# Changes to a minibinder against a Wolfiporia cocos immunomodulatory protein

The target was an immunomodulatory protein from Wolfiporia cocos.

Target sequence: MKLLTSLSSFAALAITCRAFVSPSSALQKRDVCADGIVTPISTIAVGDKIVDVSTVNCPASIKSRFVNKRQANVTVDVCDALCSNSCNSDSGDVPPAVDDCSTIVNAIEIMSGSGTMSTTFVVEPDDVMQLTYSTCRFFFENMSGDTLEYCWDALSDTASSSVTECFPSTQSLYSEGLCQASSGTWAVGAAHA

Starting minibinder sequence: SAYEQSERTLRRYKALKKAAEAYGLEDDPTVRRILSQLKLDLKLLKRRYRREQERRGQRRRRQ

In silico complex, binder last:
Amino acid sequence: MKLLTSLSSFAALAITCRAFVSPSSALQKRDVCADGIVTPISTIAVGDKIVDVSTVNCPASIKSRFVNKRQANVTVDVCDALCSNSCNSDSGDVPPAVDDCSTIVNAIEIMSGSGTMSTTFVVEPDDVMQLTYSTCRFFFENMSGDTLEYCWDALSDTASSSVTECFPSTQSLYSEGLCQASSGTWAVGAAHA
Amino acid sequence: SAYEQSERTLRRYKALKKAAEAYGLEDDPTVRRILSQLKLDLKLLKRRYRREQERRGQRRRRQ
């Protein structure tokens, strides 16, 4: 009875996903960031393993939006926002090793649970915050004209969901899992480094 | 509210999971993707609820 209603909700979600995954918009963002400048921020020790934290400063988009919005550098908190999962092969032919991704999860727990670090981070327009260990990379990409604030634990949960969805232990054809905001202003994911 | 949204999302998750089992669709890629999405939504909505409660409780230097 309600089961058919639930299936109808799938159709609505599918329509939303289709509208969001416009090839031209996603492709433009990736192409621009291909020449990004990586700036090391810190490292996190997980036992004998070292997880690197860095930002990627992407060059201004060729079709960069005109910055006639807000004059003040307003920070928008998106920790509470939902996003939609998808899987792709944009990061190569090989998925990251799931254990390498788990190391990044542990690093985030250590960093955010220390009490000496903020529970959030900020990312400037068109920049990426990322954590890298061996074959795995977690990231938050700011595709908006605003400075965005995101939560470390939300990054871990969302990227881990992408790992589980896109890189099953049996056989995976994907190298990147991505959770895009319905607004199109940001994305979180996990990919082969 | 975040609480109401999380309860609604949980009901949708349970209903879809039951339907998938009844129709033998547990391994269908589309069904798996939607279930995974609902599970993530639950985590995010529960976080939102916790953050709202923590902000209200910050004035709880007492009792």
């Amino acid at each position: 009875m309600k089961l058919l209603t639930s299936l109808s909700s799938f159709a609505a979600l599918a329509i939303t996903c289709r509208a969001f995954v416009s090839p031209s918009s996603a492709l433009q963002k990736r192409d621009v960031c291909a020449d990004g400048i990586v700036t090391p921020i810190s490292t996190i020790a997980v036992g004998d393993k070292i997880v690197d934290v860095s930002t990627v400063n992407c060059p201004a988009s060729i079709k960069s939006r005109f910055v006639n919005k807000r004059q003040a550098n307003v920070t928008v908190d998106v920790c509470d926002a939902l996003c939609s999962n998808s899987c792709n092969s944009d990061s190569g032919d090989v998925p990251p090793a799931v254990d390498d991704c788990s190391t990044i999860v542990n690093a985030i727990e250590i960093m955010s649970g220390s009490g000496t670090m903020s529970t959030t981070f900020v990312v400037e327009p068109d920049d990426v915050m990322q954590l890298t260990y061996s074959t795995c990379r977690f990231f938050f990409e700011n595709m908006s004209g605003d400075t965005l604030e995101y939560c470390w634990d939300a990054l871990s949960d969302t990227a881990s969901s992408s790992v589980t969805e896109c890189f099953p232990s049996t056989q995976s054809l994907y190298s990147e899992g991505l959770c895009q905001a319905s607004s199109g202003t940001w994305a979180v994911g996990a990919a082969h480094a | 509210s975040a609480y109401e949204q999380s309860e609604r999302t949980l009901r949708r998750y349970k209903a879809l999971k039951k339907a998938a089992e009844a129709y033998g669709l547990e391994d269908d890629p589309t069904v798996r993707r939607i279930l995974s999405q609902l599970k993530l939504d639950l985590k995010l909505l529960k976080r939102r609820y916790r953050r709202e409660q923590e902000r209200r409780g910050q004035r709880r230097r007492r009792q």

All structures and binding effects described here came from computation rather than experiment.

Step 1. The change I34V, in the binder's second helix, was predicted to be tolerated. Ile34 had only grazed the target's Phe10, and the smaller valine made no lasting contact. Elsewhere, binder Arg51 gained packing against target Cys151, and binder Arg55 a salt bridge to target Asp80, with no net benefit. The starting design remained the parent sequence, the one on which the next change was made.

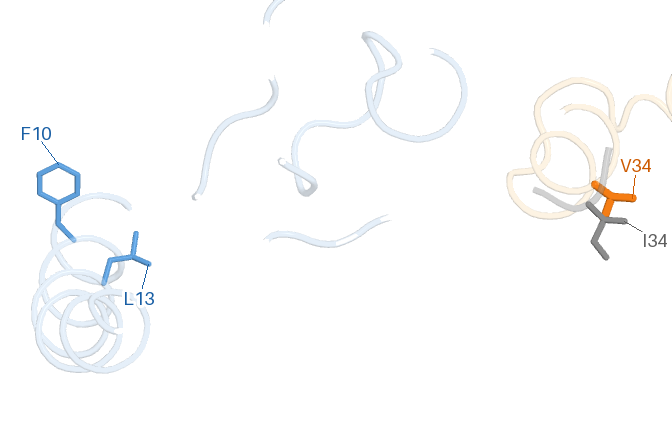
I34V near target Phe10 and Leu13, with the old side chain in gray, the new one in orange and the target's residues in blue. Each close-up shows one of several predicted models, with close polar atoms joined by dashes; the text follows the consensus of the predictions, so the two can differ.

Step 2. With S36N, also in the second helix, the modelled interface improved. Ser36 had lain just within reach of the target's Asn85, Ser161 and Glu165, whereas asparagine formed hydrogen bonds to Ser161 and Glu165 on a target helix. The longer side chain probably spanned a gap that serine left open. Asn36 became part of the parent sequence.

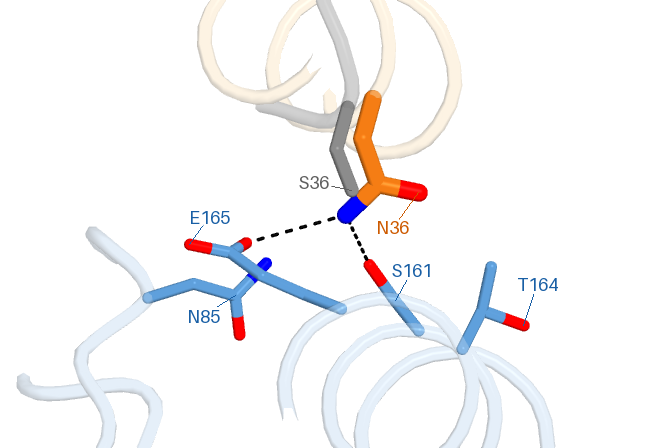
S36N with target Asn85, Ser161, Thr164 and Glu165.

Step 3. L44R was predicted to be severely damaging. Leu44, midway along the binder's second helix, had packed against Leu82 in a target loop, and with arginine there the complex could no longer be modelled reliably. Despite the acidic target residues nearby, a long, charged side chain was apparently a poor substitute for this leucine-to-leucine contact. The change was discarded.

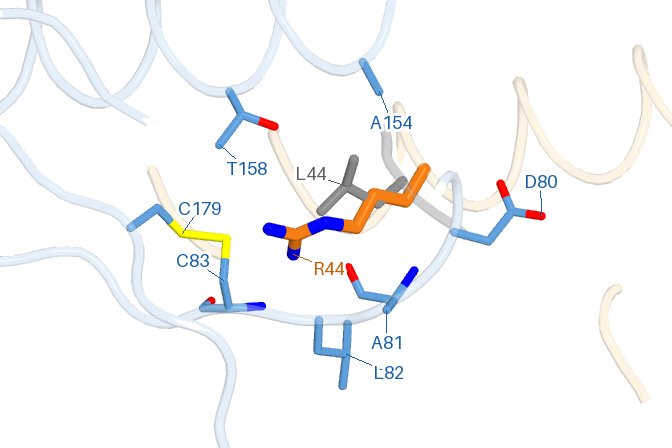
L44R among target Asp80, Leu82, Cys83, Ala154 and Thr158.

Step 4. A variant combining L40M and R47K was predicted to bind far worse. In the parent sequence, Leu40 rested on the target's Thr158 and Ser161, while Arg47 lay against Asp153 and Ala154 and formed salt bridges with Asp153 and Asp157. The variant had no dependable bound arrangement. Methionine keeps leucine's hydrophobicity without its branched shape, and lysine keeps arginine's charge without its broad guanidinium group, so either could have spoiled the fit. Neither was kept.

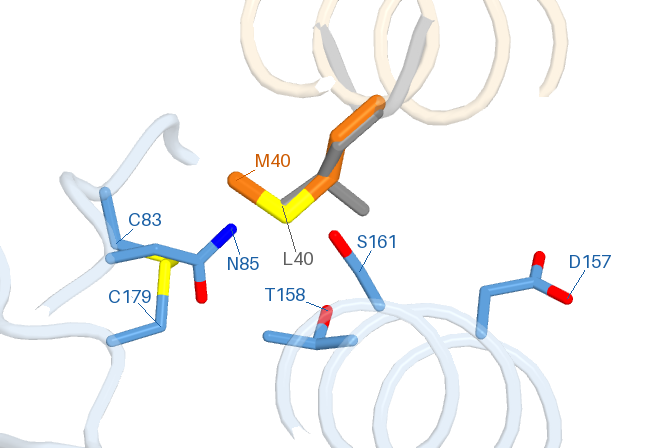
L40M, with the variant laid onto the earlier design's pose, near target Asn85, Asp157, Thr158 and Ser161.

Step 5. On introducing L45A, the modelled interface deteriorated. Binder Leu45 had joined its neighbor Leu44 in packing against target Leu82, but alanine kept no stable contact with the target. Its methyl group was presumably too short to cover that hydrophobic side chain. Leu45 stayed.

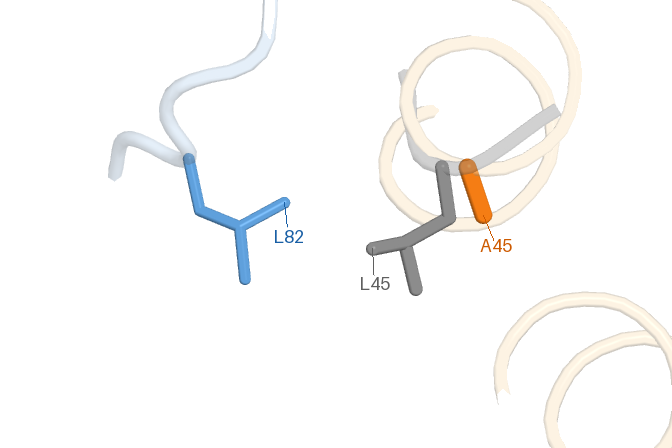
L45A beside target Leu82.

Step 6. The D41F variant was predicted to bind worse. Binder Asp41 had only brushed the target's Leu82 and Cys83, and phenylalanine did no more, while the contact between binder Leu45 and target Leu82 disappeared. An aromatic ring might seem a natural partner for leucine, but here it appeared to disturb existing packing without supplying its own. The parent sequence kept Asp41.

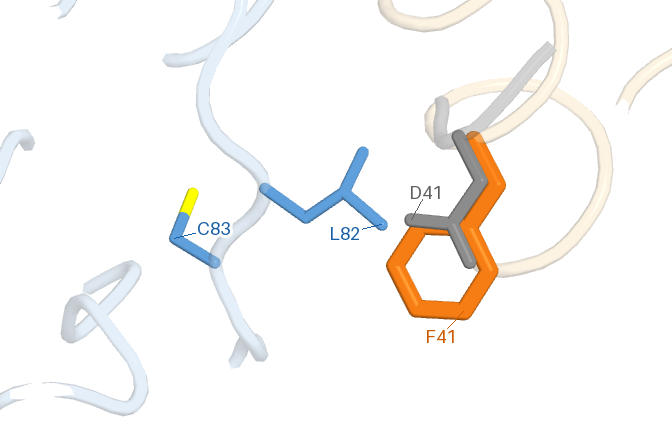
D41F beside target Leu82 and Cys83.

Step 7. Together, L44N and R47M were predicted to be highly damaging. No credible complex emerged, so the new side chains could not be assigned contacts. Asparagine put a polar group where Leu44 had met target Leu82, and methionine removed the charge with which Arg47 had paired with target Asp153 and Asp157. Both were plausible causes, and their effects could not be separated. The pair was dropped.

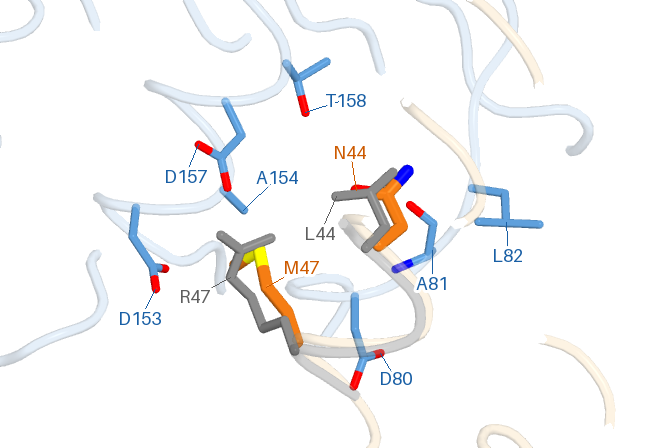
R47M and L44N, with the variant laid onto the earlier design's pose, near target Leu82, Asp153, Ala154 and Asp157.

Step 8. N36I was predicted to be advantageous. Isoleucine gave up the hydrogen bonds from Asn36 to target Ser161 and Glu165 and instead packed against Thr164 and Glu165. Binder Arg32 also gained a hydrogen bond to the backbone of Glu165. Since both asparagine and isoleucine improved on serine, filling the space beside this target helix seemed to matter more than polarity. Threonine's methyl group and glutamate's carbon chain offer nonpolar surface that could suit isoleucine. Ile36 was carried forward.

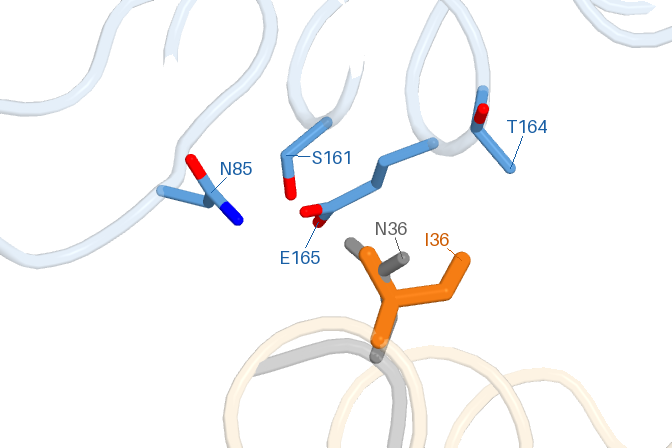
N36I with target Asn85, Ser161, Thr164 and Glu165.

Step 9. With R33K and R62D made together, the design was predicted to bind better. Binder Arg33 had packed against target Glu165 and formed a salt bridge with it. Lysine lost the packing, kept the salt bridge and added a hydrogen bond to the backbone of target Asn85. Position 62, near the binder's C-terminus, had no persistent contact before or after. Further along the interface, binder Leu40 gained packing on target Asp157 and binder Leu44 on Asp80 and Ala154, while binder Arg47 lost its contact with Ala154. Lys33 was the more obvious explanation, but neither change was tested alone. Both entered the parent sequence.

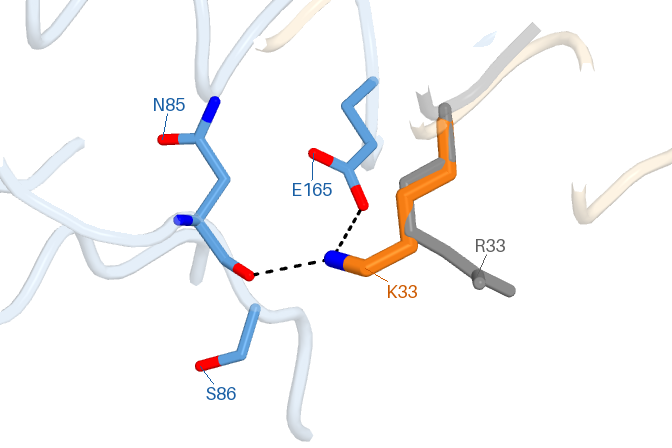
R33K with target Asn85, Ser86 and Glu165.

Step 10. R51A was predicted to be damaging. Arg51, in the later part of the binder's second helix, had formed a salt bridge with target Asp77 and lain against Cys79. Alanine held neither contact, suggesting that this end of the site called for a long, positively charged side chain. Arg51 was retained.

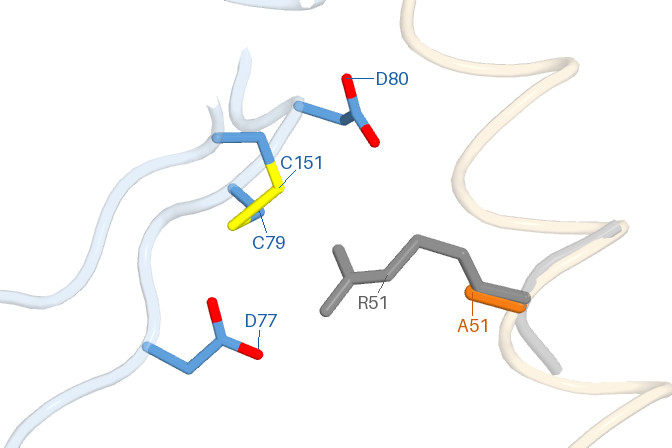
R51A near target Asp77, Cys79, Asp80 and Cys151.

Step 11. L10K left the modelled interface about as good as before. Position 10 lay in the binder's first helix, and neither leucine nor lysine engaged the target, which probably explained why so large a chemical difference mattered so little. The change was not adopted.

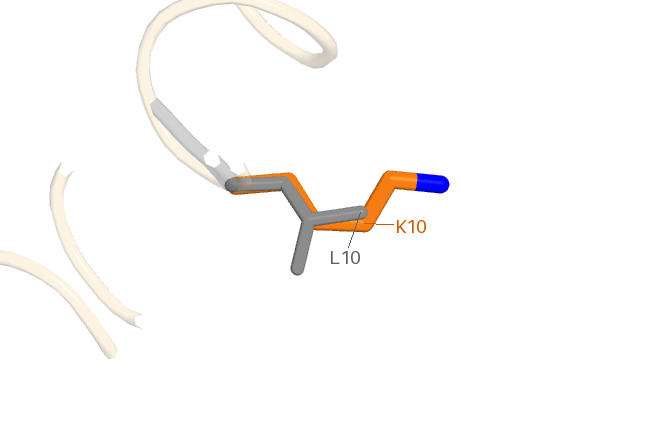
L10K, with no target residue close enough to be drawn.

Step 12. When D41M was paired with R48I, the modelled interface deteriorated sharply. In the current parent sequence, Asp41 packed against target Leu82 and Arg48 against target Asp80, both in the same loop. The variant could not be placed on the target with confidence. It replaced charged side chains with hydrophobic ones along this acidic loop, but which change did the harm remained unresolved. Both were rejected.

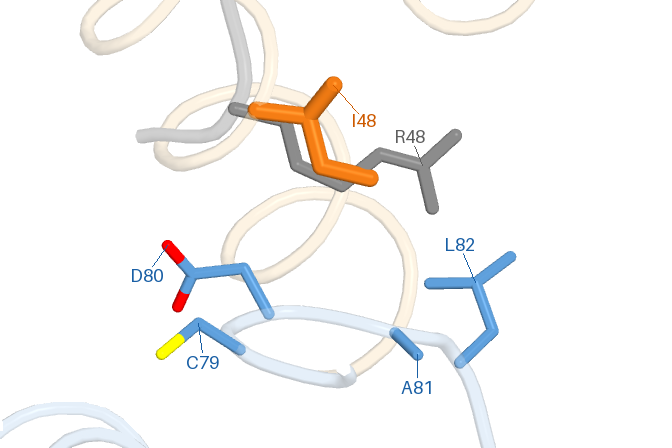
R48I, with the variant laid onto the earlier design's pose, near target Cys79, Asp80, Ala81 and Leu82.

Step 13. D28E was predicted to be tolerated. It lengthened an acidic side chain in the loop between the binder's helices, where neither aspartate nor glutamate made steady contact with the target. With nothing gained, the parent sequence kept Asp28.

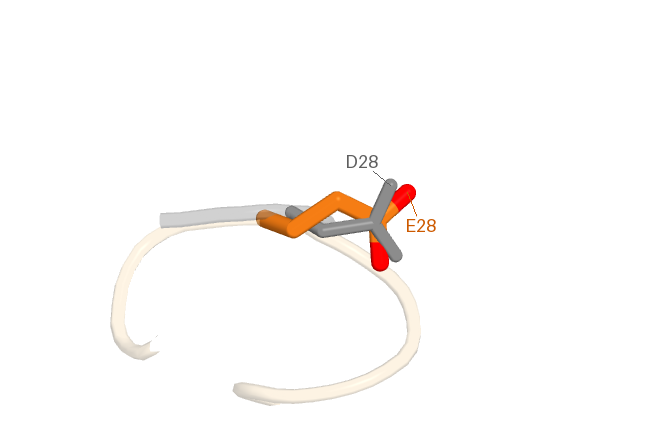
D28E, with no target residue near enough to show.

Step 14. The variant carrying L44F and R51N was predicted to bind much worse, and its position on the target became uncertain. Leu44 had fitted among the target's Asp80, Leu82 and Ala154, a space that may have been too tight for phenylalanine. Asparagine lacked the length and charge with which Arg51 had reached target Cys79 and Asp77. Losing Arg51 had already been unfavorable in step 10, so the ring alone could not be blamed. Neither change was carried forward.

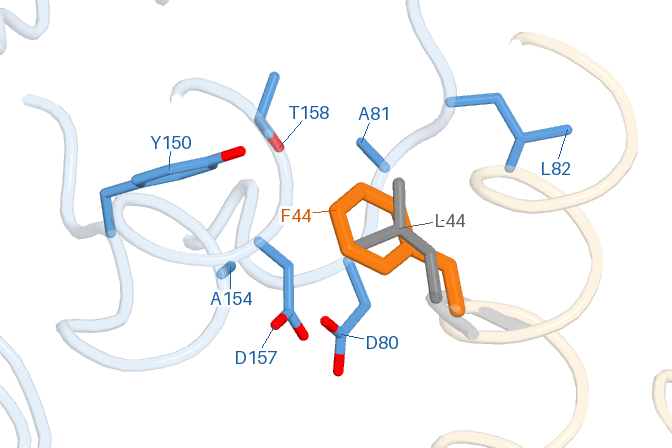
L44F among target Asp80, Leu82, Tyr150, Ala154 and Thr158.

Step 15. R60P made little difference to predicted binding. Proline usually disrupts a helix, but position 60 lay near the very end of the binder's second helix, and neither residue had a regular partner on the target. Any distortion was probably too remote to matter. The parent sequence was unchanged.

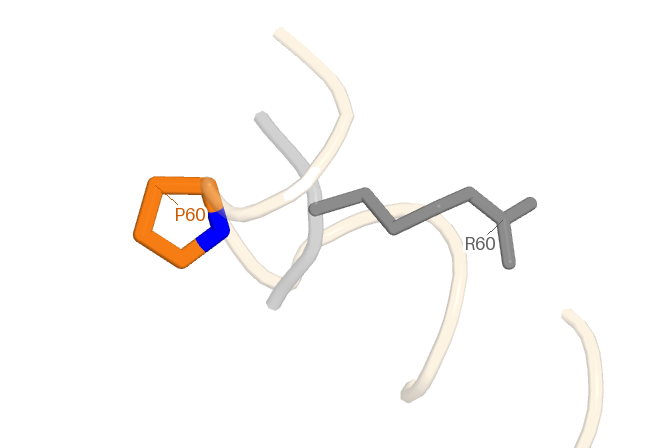
R60P, with the old binder laid onto the new pose and no target residue close enough to be drawn.

Step 16. R48Y was predicted to be tolerated. Binder Arg48 had packed against target Asp80, whereas tyrosine only skimmed Cys79 and Asp80. A positive charge therefore seemed dispensable here, although this did not establish whether isoleucine had been acceptable in step 12. Tyrosine offered no clear advantage, and Arg48 stayed.

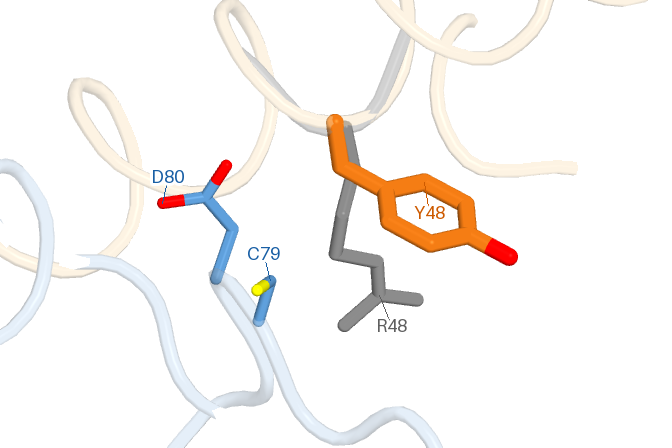
R48Y, with the old binder laid onto the new pose, beside target Cys79 and Asp80.

Step 17. The combination of K18A and E54K was predicted to be neutral. Neither position 18 in the binder's first helix nor position 54 in its second held a contact with the target, before or after. Binder Arg47 gained a hydrogen bond to the backbone of target Asp153, but this brought no evident benefit. The changes were set aside.

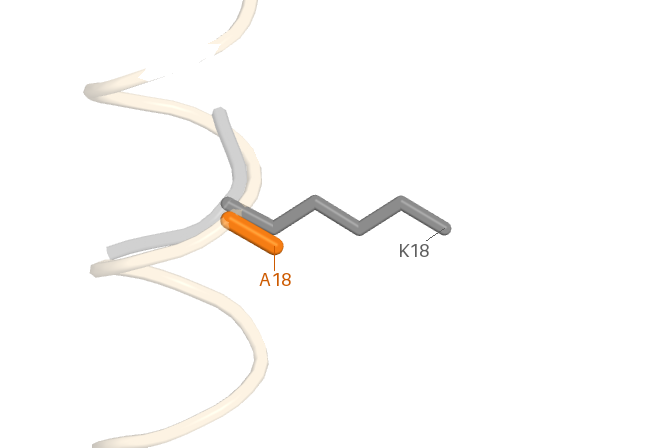
K18A, with no target residue within drawing distance.

Step 18. Q37N was predicted to be strongly damaging. Gln37, in the binder's second helix, had formed hydrogen bonds to the backbone of target Cys83 and Asn85. Asparagine, one methylene shorter, bonded to Asn85 and Glu165 instead and lost the link to Cys83. Binder Leu44 also came away from target Asp80 and Ala154, and binder Arg47 no longer packed on Asp80. New contacts from binder Lys33 to Glu165, Arg47 to Ala154 and Arg55 to Asp80 did not compensate. Glutamine's exact reach seemed to hold the helix in register against the target, and it was retained.

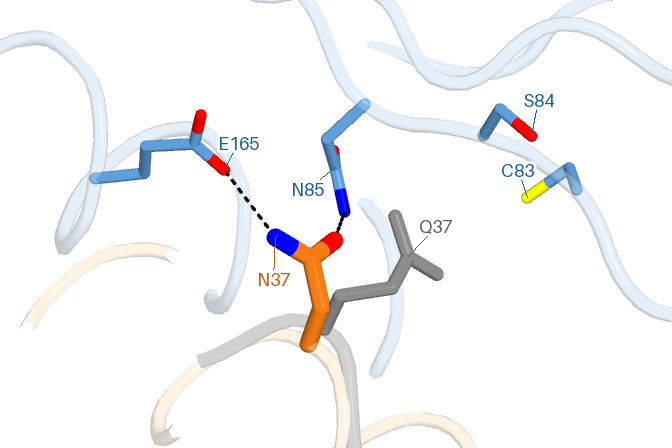
Q37N with target Cys83, Ser84, Asn85 and Glu165.

The best design overall was the parent sequence established in step 9, which differed from the start by R33K, S36I and R62D. It was predicted to bind far better than the starting design, with a confidently modelled interface.

Final sequence: SAYEQSERTLRRYKALKKAAEAYGLEDDPTVRKILIQLKLDLKLLKRRYRREQERRGQRRRDQ

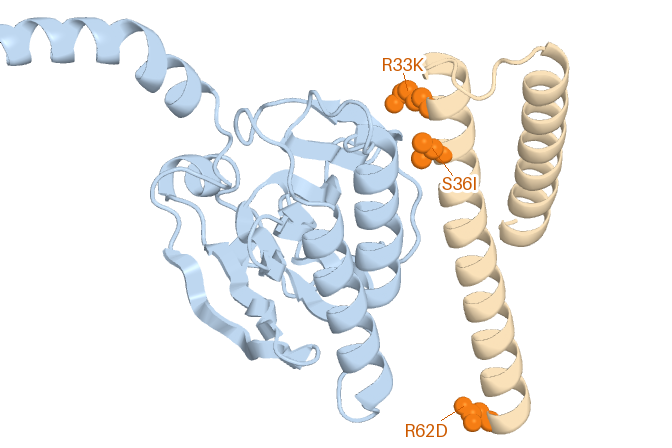
The whole final complex, with the target in pale blue, the binder in pale orange and the side chains that differ from the start as orange spheres.

For this target, the predictions favored a single binder helix with a hydrophobic middle and basic residues at both ends of its contact face. In the middle, Leu44 and Leu45 covered target Leu82, and Leu40 lay against target Asp157, Thr158 and Ser161, although position 40 was never varied alone. Binder position 37 called for glutamine, long enough to reach the target backbone at Cys83 and Asn85.

At one end, binder position 36 did best with isoleucine against target Thr164 and Glu165, supported by hydrogen bonds from Arg32 to their backbone and by Lys33 linking Asn85 and Glu165. At the other, the favored design presented arginines to the target's aspartates: Arg47 to Asp80 and Asp157, and Arg51 and Arg55 to Asp77. Of these, only Arg51 had its contribution tested in isolation.

The predictions argued against shortening binder Gln37, Leu45 or Arg51, placing arginine at position 44, or putting phenylalanine at position 41. Every paired change involving Leu44 or Arg47 also fared badly, as did D41M with R48I. Position 48 accepted tyrosine, and the tolerated changes away from the contact face offered no predicted gain.